The target was 2-iminobutanoate/2-iminopropanoate deaminase from Alphaproteobacteria.

Target sequence: MTNIYRNPENSYSLRSVEVPTDSRMLFISGQTATDKDGNTPSDPDIQADIVYKKIIESLDQAGMTKEDLVKTNVYITDPKYTPSVYKAGQKYNPNSKQAGTLVYVKALASPEVFIEIEAIAAKK

Starting minibinder sequence: SSDENLTEEEKEIKAEVEREFMERAAKRGFPEEDARDFLEWFNEKVGNFLNLPGSREQLLNSLLYMLEVWREEQ

Here is the predicted structure of the unmutated complex.
């Protein structure tokens, strides 16, 4: 069986993605642009690029690609940073066949972190 | 431009979202010029705004919130 995509209104706005029980699942922890030394770039465009690259790296390590994403949760500390996420998403996450959540939060783990993305992938 | 990689169906969906955005912005009291200027700026900055997953309602809410913040910074 393959994934079941439900969106009765249009192809861009999925209500749900149902994953068959015979798929292997990958749960990707929330990624931020903070490096191993604790430094976070101040440019939101650079932060968004780094976050998506880390998601792609996690997929690659599991033998998956961005086409295997089924859920993405986006956390942003201010609407002014949202265009950076959309811009990077065009490059790294163009697949619309996934469930999604985008919320604005008061803060992330530190004040320099504007963007955090967690994701779920599934592949047969 | 933002439309370069869109199919005809995607162009129609994008136009429908933009029309709904303009209607909701007007209902919230935003000048038509500001909402159009924001959309033009946003399309140039991000390219294809249909690329994030989520509901059409979530996209429209986010666009309206971004318009509000963008306008305050102008």
């Amino acid at each position: 069986m393959t994934n079941i995509y439900r969106n009765p209104e249009n192809s861009y706005s999925l209500r749900s993605v149902e994953v068959p029980t015979d798929s292997r699942m990958l749960f990707i922890s929330g990624q931020t642009a903070t490096d191993k030394d604790g430094n976070t770039p101040s440019d939101p465009d650079i932060q968004a690029d780094i976050v998506y690259k880390k998601i792609i790296e996690s997929l690659d390590q599991a033998g998956m690609t961005k086409e295997d994403l089924v859920k993405t949760n986006v956390y942003i500390t201010d609407p002014k940073y949202t265009p950076s996420v959309y811009k990077a998403g065009q490059k790294y996450n163009p697949n619309s066949k996934q469930a999604g959540t985008l919320v604005y939060v008061k803060a992330l783990a530190s004040p320099e972190v504007f963007i955090e993305i967690e994701a779920i992938a599934a592949k047969k | 431009s933002s439309d370069e990689n869109l199919t005809e169906e995607e162009k129609e969906i994008k136009a429908e979202v933009e029309r709904e955005f303009m209607e909701r912005a007007a209902k919230r009291g935003f000048p038509e010029e500001d909402a159009r200027d924001f959309l033009e700026w946003f399309n140039e900055k991000v390219g294809n705004f249909l690329n994030l997953p989520g509901s059409r309602e979530q996209l429209l809410n986010s666009l309206l919130y971004m318009l509000e913040v963008w306008r305050e910074e102008q």

All structures and binding outcomes described here were computed predictions, and none was measured experimentally.

The first mutant of the binder carried tyrosine in place of Lys45 and lysine in place of Asn51, and its predicted affinity was about that of the starting design. In helix 2, Lys45 had formed a salt bridge with the target's Asp45 and rested on Pro83, close to the like-charged Lys87; tyrosine only grazed Lys87. In the following loop, Lys51 gave up asparagine's packing on the target's Gly89 and Gln90. Relief of charge repulsion may have offset these losses. Neither edit was kept.

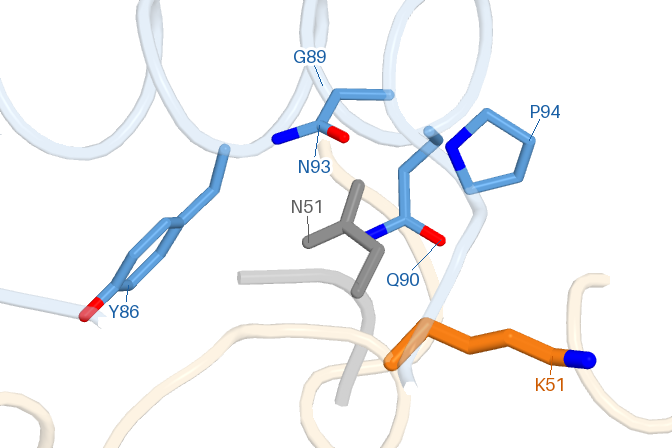
Lysine in place of Asn51 near the target's Gly89, Gln90 and Pro94, with the old side chain gray, the new one orange and target residues blue. The close-ups each come from a single predicted structure, whose polar contacts are dashed; only those that persist from model to model count as bonds in the text.

Methionine in place of Phe42, with histidine in place of Gly54, left predicted affinity essentially unchanged. Methionine covered the target's Pro83 and Tyr86 as phenylalanine had. His54 retained the loop's backbone hydrogen bond to the target's Ser13, reached Leu102 and hydrogen-bonded to Tyr86, but packing by the binder's Phe49 and Pro53 was reduced, perhaps cancelling the gain.

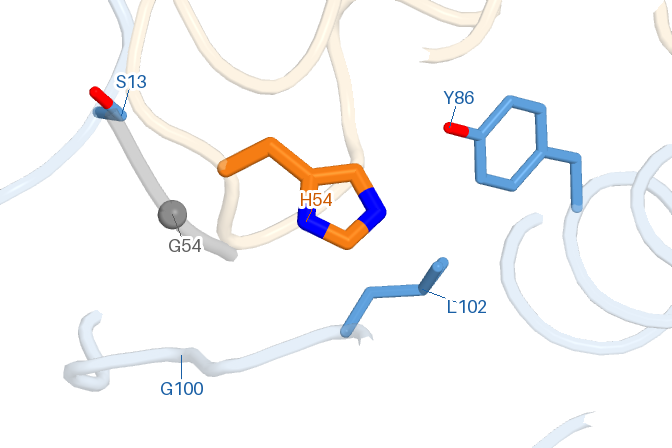
Histidine in place of Gly54, among the target's Ser13, Tyr86, Gly100 and Leu102.

A mutant with valine in place of Glu10 and serine in place of Asn51 performed on a par with the starting design in silico. Position 10, in helix 1, made no lasting target contact with either side chain. Serine, small and polar like asparagine, still lay against the target's Gly89 and Gln90, and its added hydrogen bond to the Tyr86 backbone brought no evident benefit.

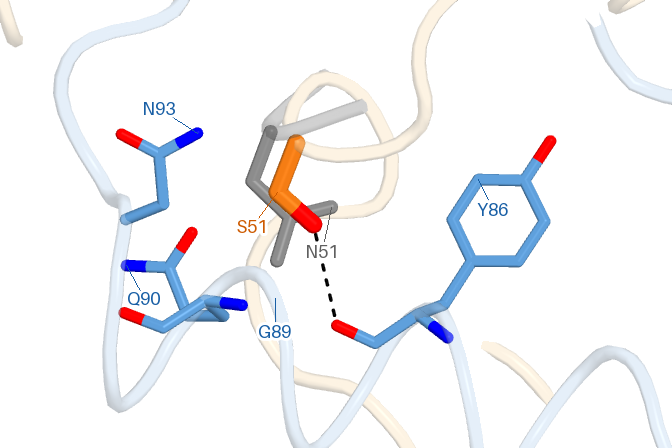
Serine in place of Asn51, beside the target's Tyr86, Gly89 and Gln90.

With tryptophan in place of Glu10 and isoleucine in place of Tyr65, the binder was expected to bind about as well as before. Tryptophan reached the target's Tyr12, while isoleucine in helix 3 preserved the packing on the target's Pro79 and Tyr104, suggesting that this patch did not require an aromatic partner.

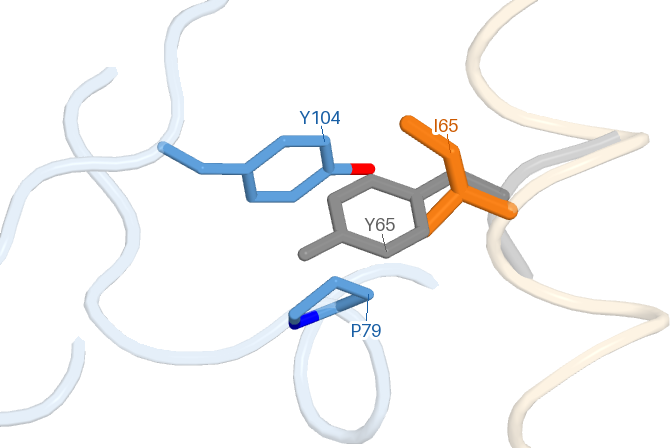
Isoleucine in place of Tyr65, with the target's Pro79 and Tyr104.

Glutamine in place of Leu59 and alanine in place of Val69 together made little difference to predicted affinity. Both lay in helix 3. Glutamine lost leucine's hydrophobic contact with the target's Tyr86, whereas alanine, despite its smaller size, still met the target's Pro79 and Lys80.

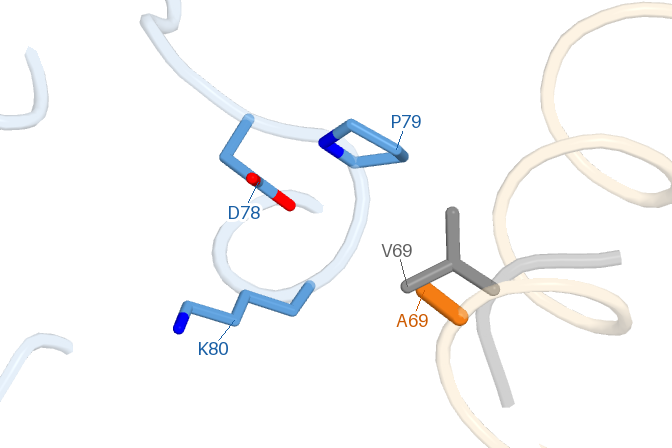
Alanine in place of Val69, near the target's Asp78, Pro79 and Lys80.

The next mutant, with threonine in place of Val46 and serine in place of Pro53, roughly matched the starting design in silico. Threonine, similar in shape to valine, stayed against the target's Pro83 and Tyr86 but left Lys87. Serine exchanged proline's packing on the target's Gln98 and Gly100 for a backbone hydrogen bond to Ser13, possibly an even trade.

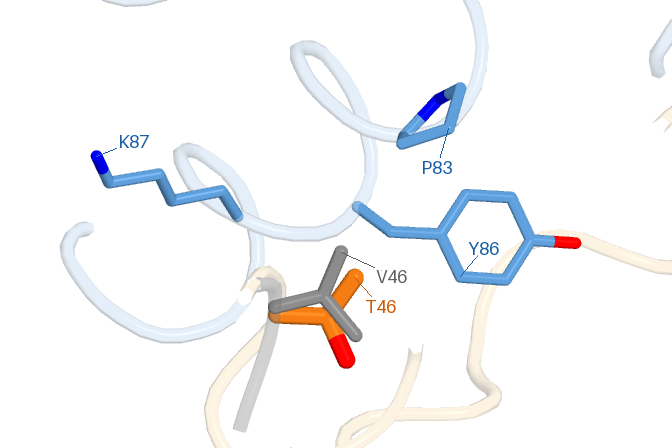
Threonine in place of Val46, with the target's Pro83, Tyr86 and Lys87.

Glycine in place of Leu50, combined with lysine in place of Ser55, gave a lower predicted affinity. Leucine's contact with the target's Tyr12 disappeared, and lysine, like serine, merely brushed the target's Ser13. The binder's Phe49 and Pro53 also lost packing, so glycine may have loosened the loop as well as removing hydrophobic surface. The starting design remained the best so far.

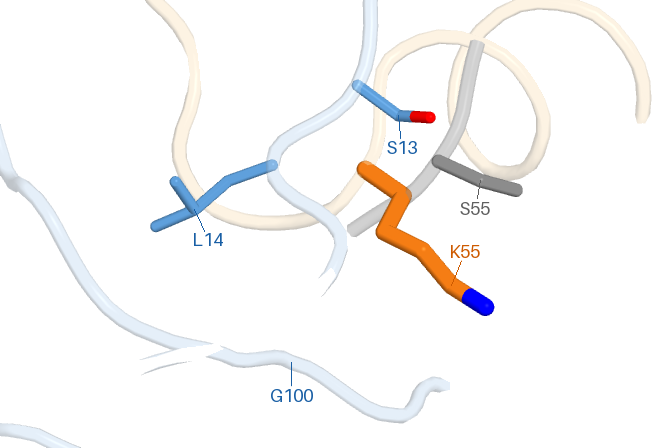
Lysine in place of Ser55, near the target's Ser13, Leu14 and Gly100.

A mutant bearing isoleucine in place of Pro53 and glutamine in place of Leu59 outperformed the starting design in silico. Where proline had met the target's Gln98 and Gly100, isoleucine nestled against Val74, Tyr86, Gly100, Thr101 and Leu102, and its backbone hydrogen-bonded to Tyr86. Gln59 left the target's Tyr86 and only skimmed Ser13. The fit of a branched aliphatic side chain to this largely nonpolar surface was the likelier cause, since Gln59 had already appeared in a neutral mutant, although neither edit was tested alone. Both were carried forward.

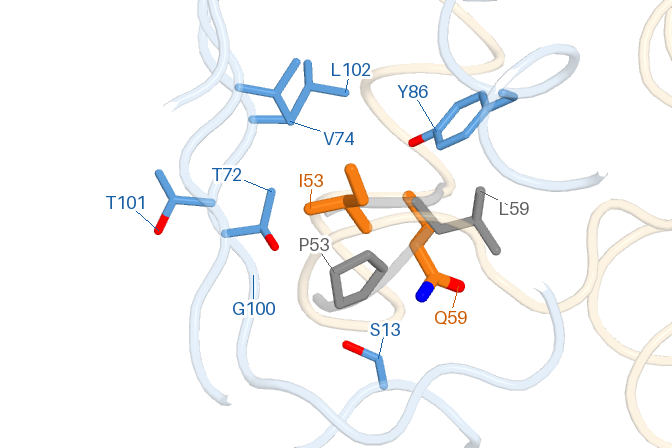
Isoleucine in place of Pro53 and glutamine in place of Leu59, with the target's Ser13, Val74, Tyr86 and Leu102.

On this background, valine in place of Glu10 and tyrosine in place of Ile53 yielded what was expected to be a weaker binder. Glu10 had by now been packing against and hydrogen-bonding to the target's Tyr12, and valine did neither. Tyrosine retained isoleucine's partners, but the binder's Ser62 lost its hydrogen bond to the target's Tyr104. Either the release of Tyr12 or a shift forced by the bulkier ring could have been responsible.

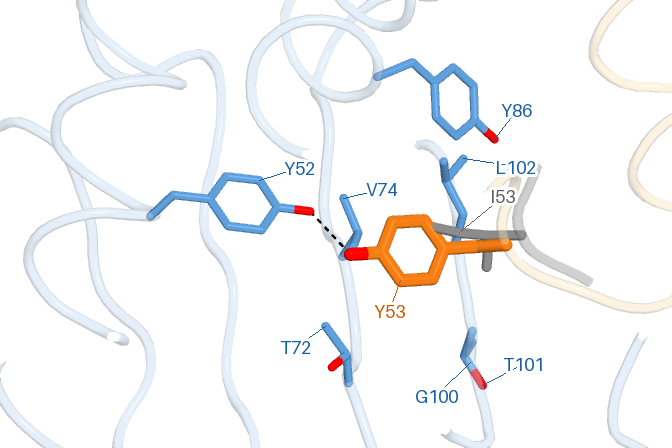
Tyrosine in place of Ile53, among the target's Val74, Tyr86, Gly100, Thr101 and Leu102.

Glutamate in place of Ile13 was then paired with alanine in place of Val69, and predicted affinity was higher. Glutamate lay against the target's Tyr12 as isoleucine had, and alanine stayed on the target's Pro79 and Lys80. Some contacts elsewhere were lost, so the contacts did not explain the improvement, and Ala69 had earlier been part of a neutral pair. This mutant became the best design so far.

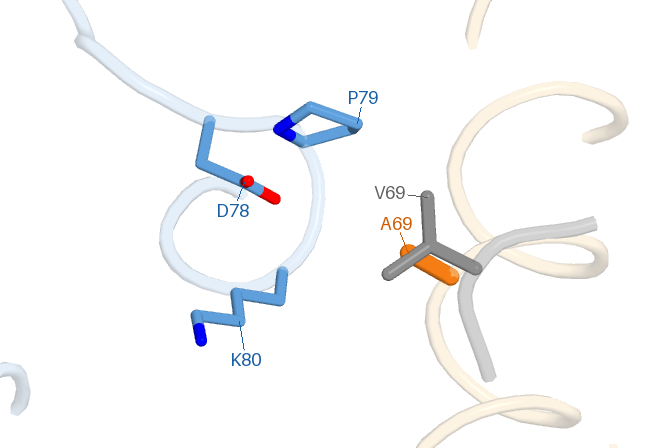
Alanine in place of Val69, beside the target's Asp78, Pro79 and Lys80.

With tryptophan in place of Val46 and phenylalanine in place of Asn51, the binder underperformed by a wide margin in silico. Valine had fitted against the target's Pro83 and Tyr86, while asparagine had lightly touched Tyr86, Gln90, Pro94 and Ser96. The mutant could not be placed reliably on the target, so crowding by the large rings was a plausible cause but could not be confirmed.

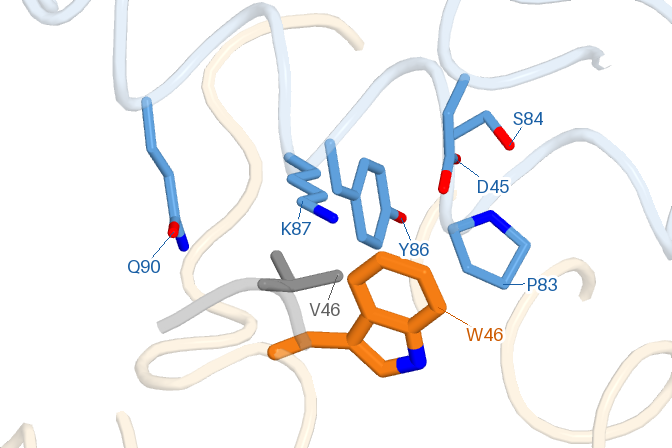
Tryptophan in place of Val46, with the target's Pro83, Tyr86 and Lys87.

Proline in place of Glu13 and methionine in place of Leu52 left predicted affinity about level with the best design so far. Proline remained on the target's Tyr12 and added a backbone hydrogen bond to it. Methionine took over leucine's contact with the target's Tyr86, as might be expected of a similarly sized hydrophobic residue. Neither edit was retained.

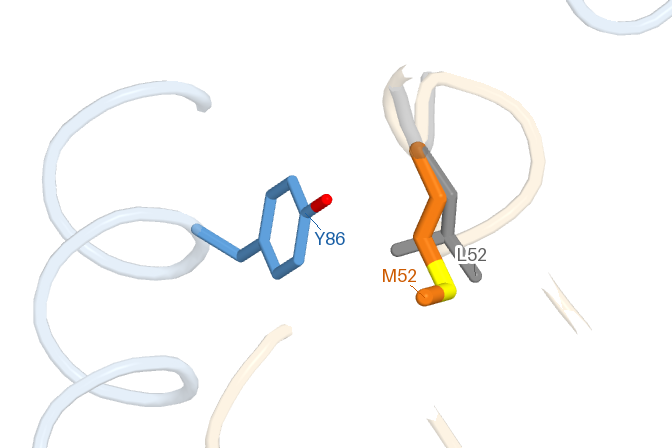
Methionine in place of Leu52, next to the target's Tyr86.

A mutant with glutamine in place of Ser62 and leucine in place of Tyr65 was expected to be a stronger binder. Serine had by then scarcely reached the target's Thr82 and Tyr104, whereas the longer glutamine hydrogen-bonded to Tyr86 and leaned on Leu102. Leucine maintained the packing on the target's Pro79 and Tyr104. Glutamine's reach offered a reasonable explanation, though a contribution from leucine could not be separated. Both edits joined the best design so far.

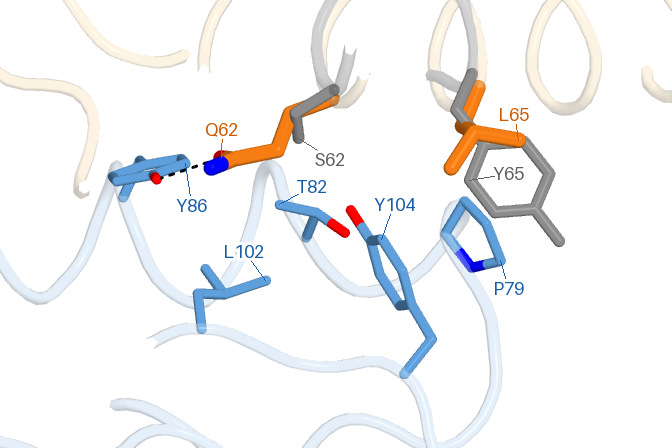
Glutamine in place of Ser62 and leucine in place of Tyr65, with the target's Pro79, Tyr86, Leu102 and Tyr104.

When threonine in place of Lys45 accompanied serine in place of Ile53, predicted affinity was far lower. No dependable binding arrangement emerged. Threonine could not reproduce the salt bridge to the target's Asp45, and serine lacked the nonpolar bulk that had covered the target's Val74 and Leu102. Losing Lys45 and having serine at position 53 had each been tolerated in mutants of the starting design, so the combination or the changed background may have mattered.

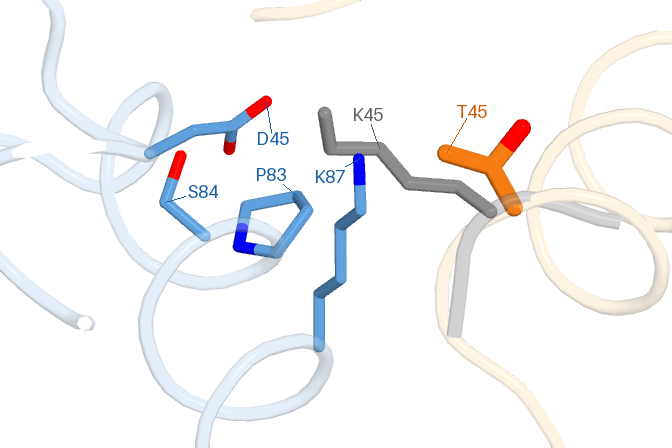
Threonine in place of Lys45, with the mutant laid onto the earlier design's pose near the target's Asp45, Pro83 and Lys87.

The mutant with phenylalanine in place of Leu50 and tyrosine in place of Asn51 underperformed the best design so far in silico. Phenylalanine kept the target's Tyr12 and added Ser11, and tyrosine replaced asparagine's glancing contacts with packing on the target's Gln90. These contacts did not account for the decline, though the loop may have accommodated the added rings poorly.

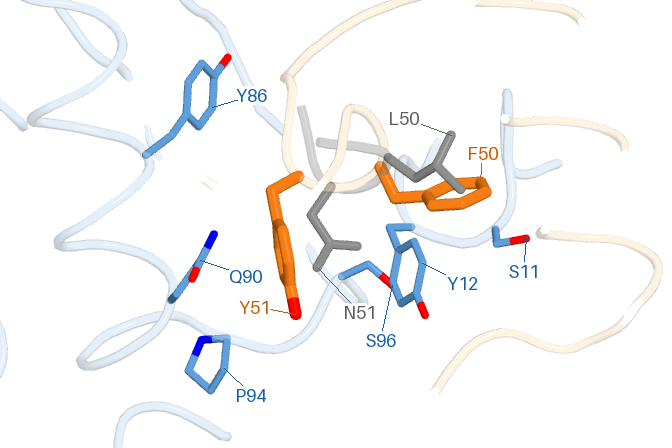
Phenylalanine in place of Leu50 and tyrosine in place of Asn51, near the target's Ser11, Tyr12 and Gln90.

Phenylalanine in place of Met66 and methionine in place of Ala69 made for a much weaker expected binder. Both kept their target partners, Thr82 and Pro83 for the former and Pro79 and Lys80 for the latter, and phenylalanine also reached Tyr86. However, the binder's Trp41 and Phe42 came away from the target's Pro83, and the salt bridge to Asp45 broke. Extra bulk on helix 3 may thus have lifted helix 2 off the target.

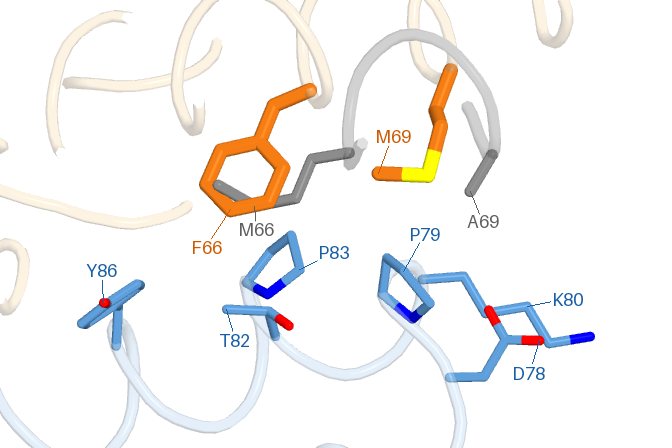
Phenylalanine in place of Met66 and methionine in place of Ala69, with the target's Pro79, Lys80, Thr82, Pro83 and Tyr86.

For tyrosine in place of Glu10 with isoleucine in place of Ala69, predicted affinity was much lower. Tyrosine lost glutamate's hydrogen bond to the target's Tyr12 and hardly touched that ring. Isoleucine still met the target's Pro79 and Lys80, but the binder's Gln62 slipped off the target's Leu102. The missing bond, the greater bulk at position 69, or both may have contributed.

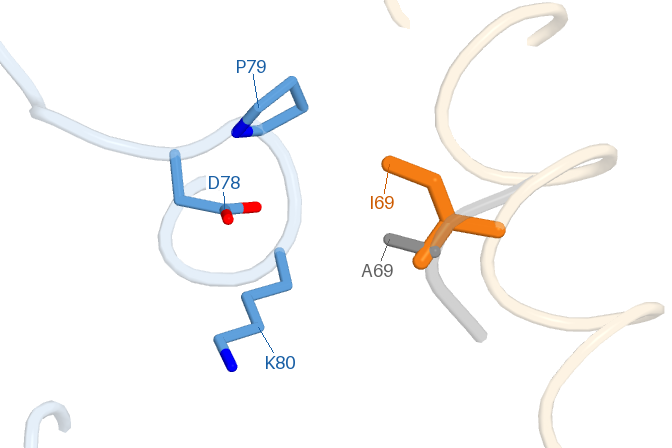
Isoleucine in place of Ala69, near the target's Asp78, Pro79 and Lys80.

A mutant with phenylalanine in place of Leu52 and valine in place of Ala69 underperformed in silico. Phenylalanine stayed on the target's Tyr86, and valine on its Pro79 and Lys80, so the contacts offered no explanation. Every enlargement of Ala69 had coincided with a decline, although always alongside another edit.

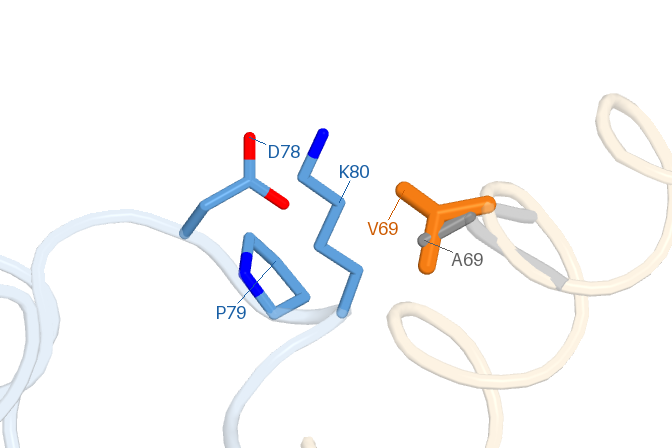
Valine in place of Ala69, beside the target's Asp78, Pro79 and Lys80.

The best design overall carried glutamate in place of Ile13, isoleucine in place of Pro53, glutamine in place of both Leu59 and Ser62, leucine in place of Tyr65 and alanine in place of Val69. Its predicted affinity was far higher than that of the starting design, and its interface was modelled with confidence.

Final sequence: SSDENLTEEEKEEKAEVEREFMERAAKRGFPEEDARDFLEWFNEKVGNFLNLIGSREQQLNQLLLMLEAWREEQ

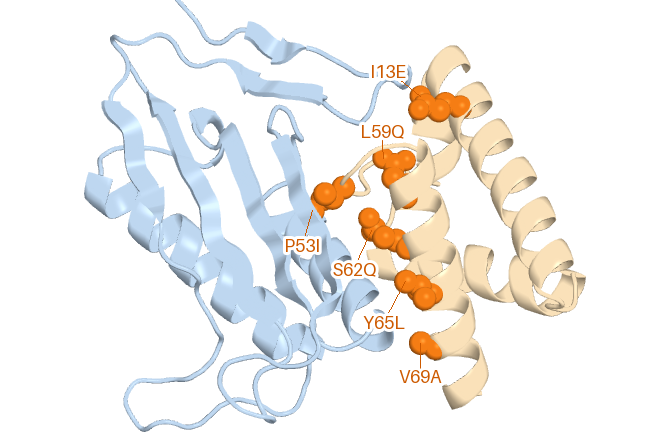
The whole final complex, with the target pale blue, the binder pale orange and the side chains that differ from the start as orange spheres.

Taken together, the predictions favored a binder that surrounded the target's Tyr86 and covered the neighboring strands. This involved a branched aliphatic residue at binder position 53 against the target's Val74, Gly100, Thr101 and Leu102, a polar side chain at 62 long enough to hydrogen-bond to Tyr86, and moderately sized residues at 46 and 52. The binder's Trp41, Phe42 and Met66 gave the target's Pro83 a hydrophobic cover, and Lys45 supplied a positive charge for the target's Asp45. Leucine sufficed at 65, and alanine was preferred at 69, both facing the target's Pro79. The binder's Glu10, Glu13, Leu50 and Gly54 held the target's loop from Ser11 to Ser13 through packing and hydrogen bonds.

Because the edits came in pairs, each single-position preference remained an inference. With that limit, the predictions disfavored aromatic rings at 46, 50 to 53 and 66, glycine at 50, enlargement of Ala69, replacement of Glu10 once it engaged the target's Tyr12, and the joint loss of the charge at 45 and the hydrophobic side chain at 53.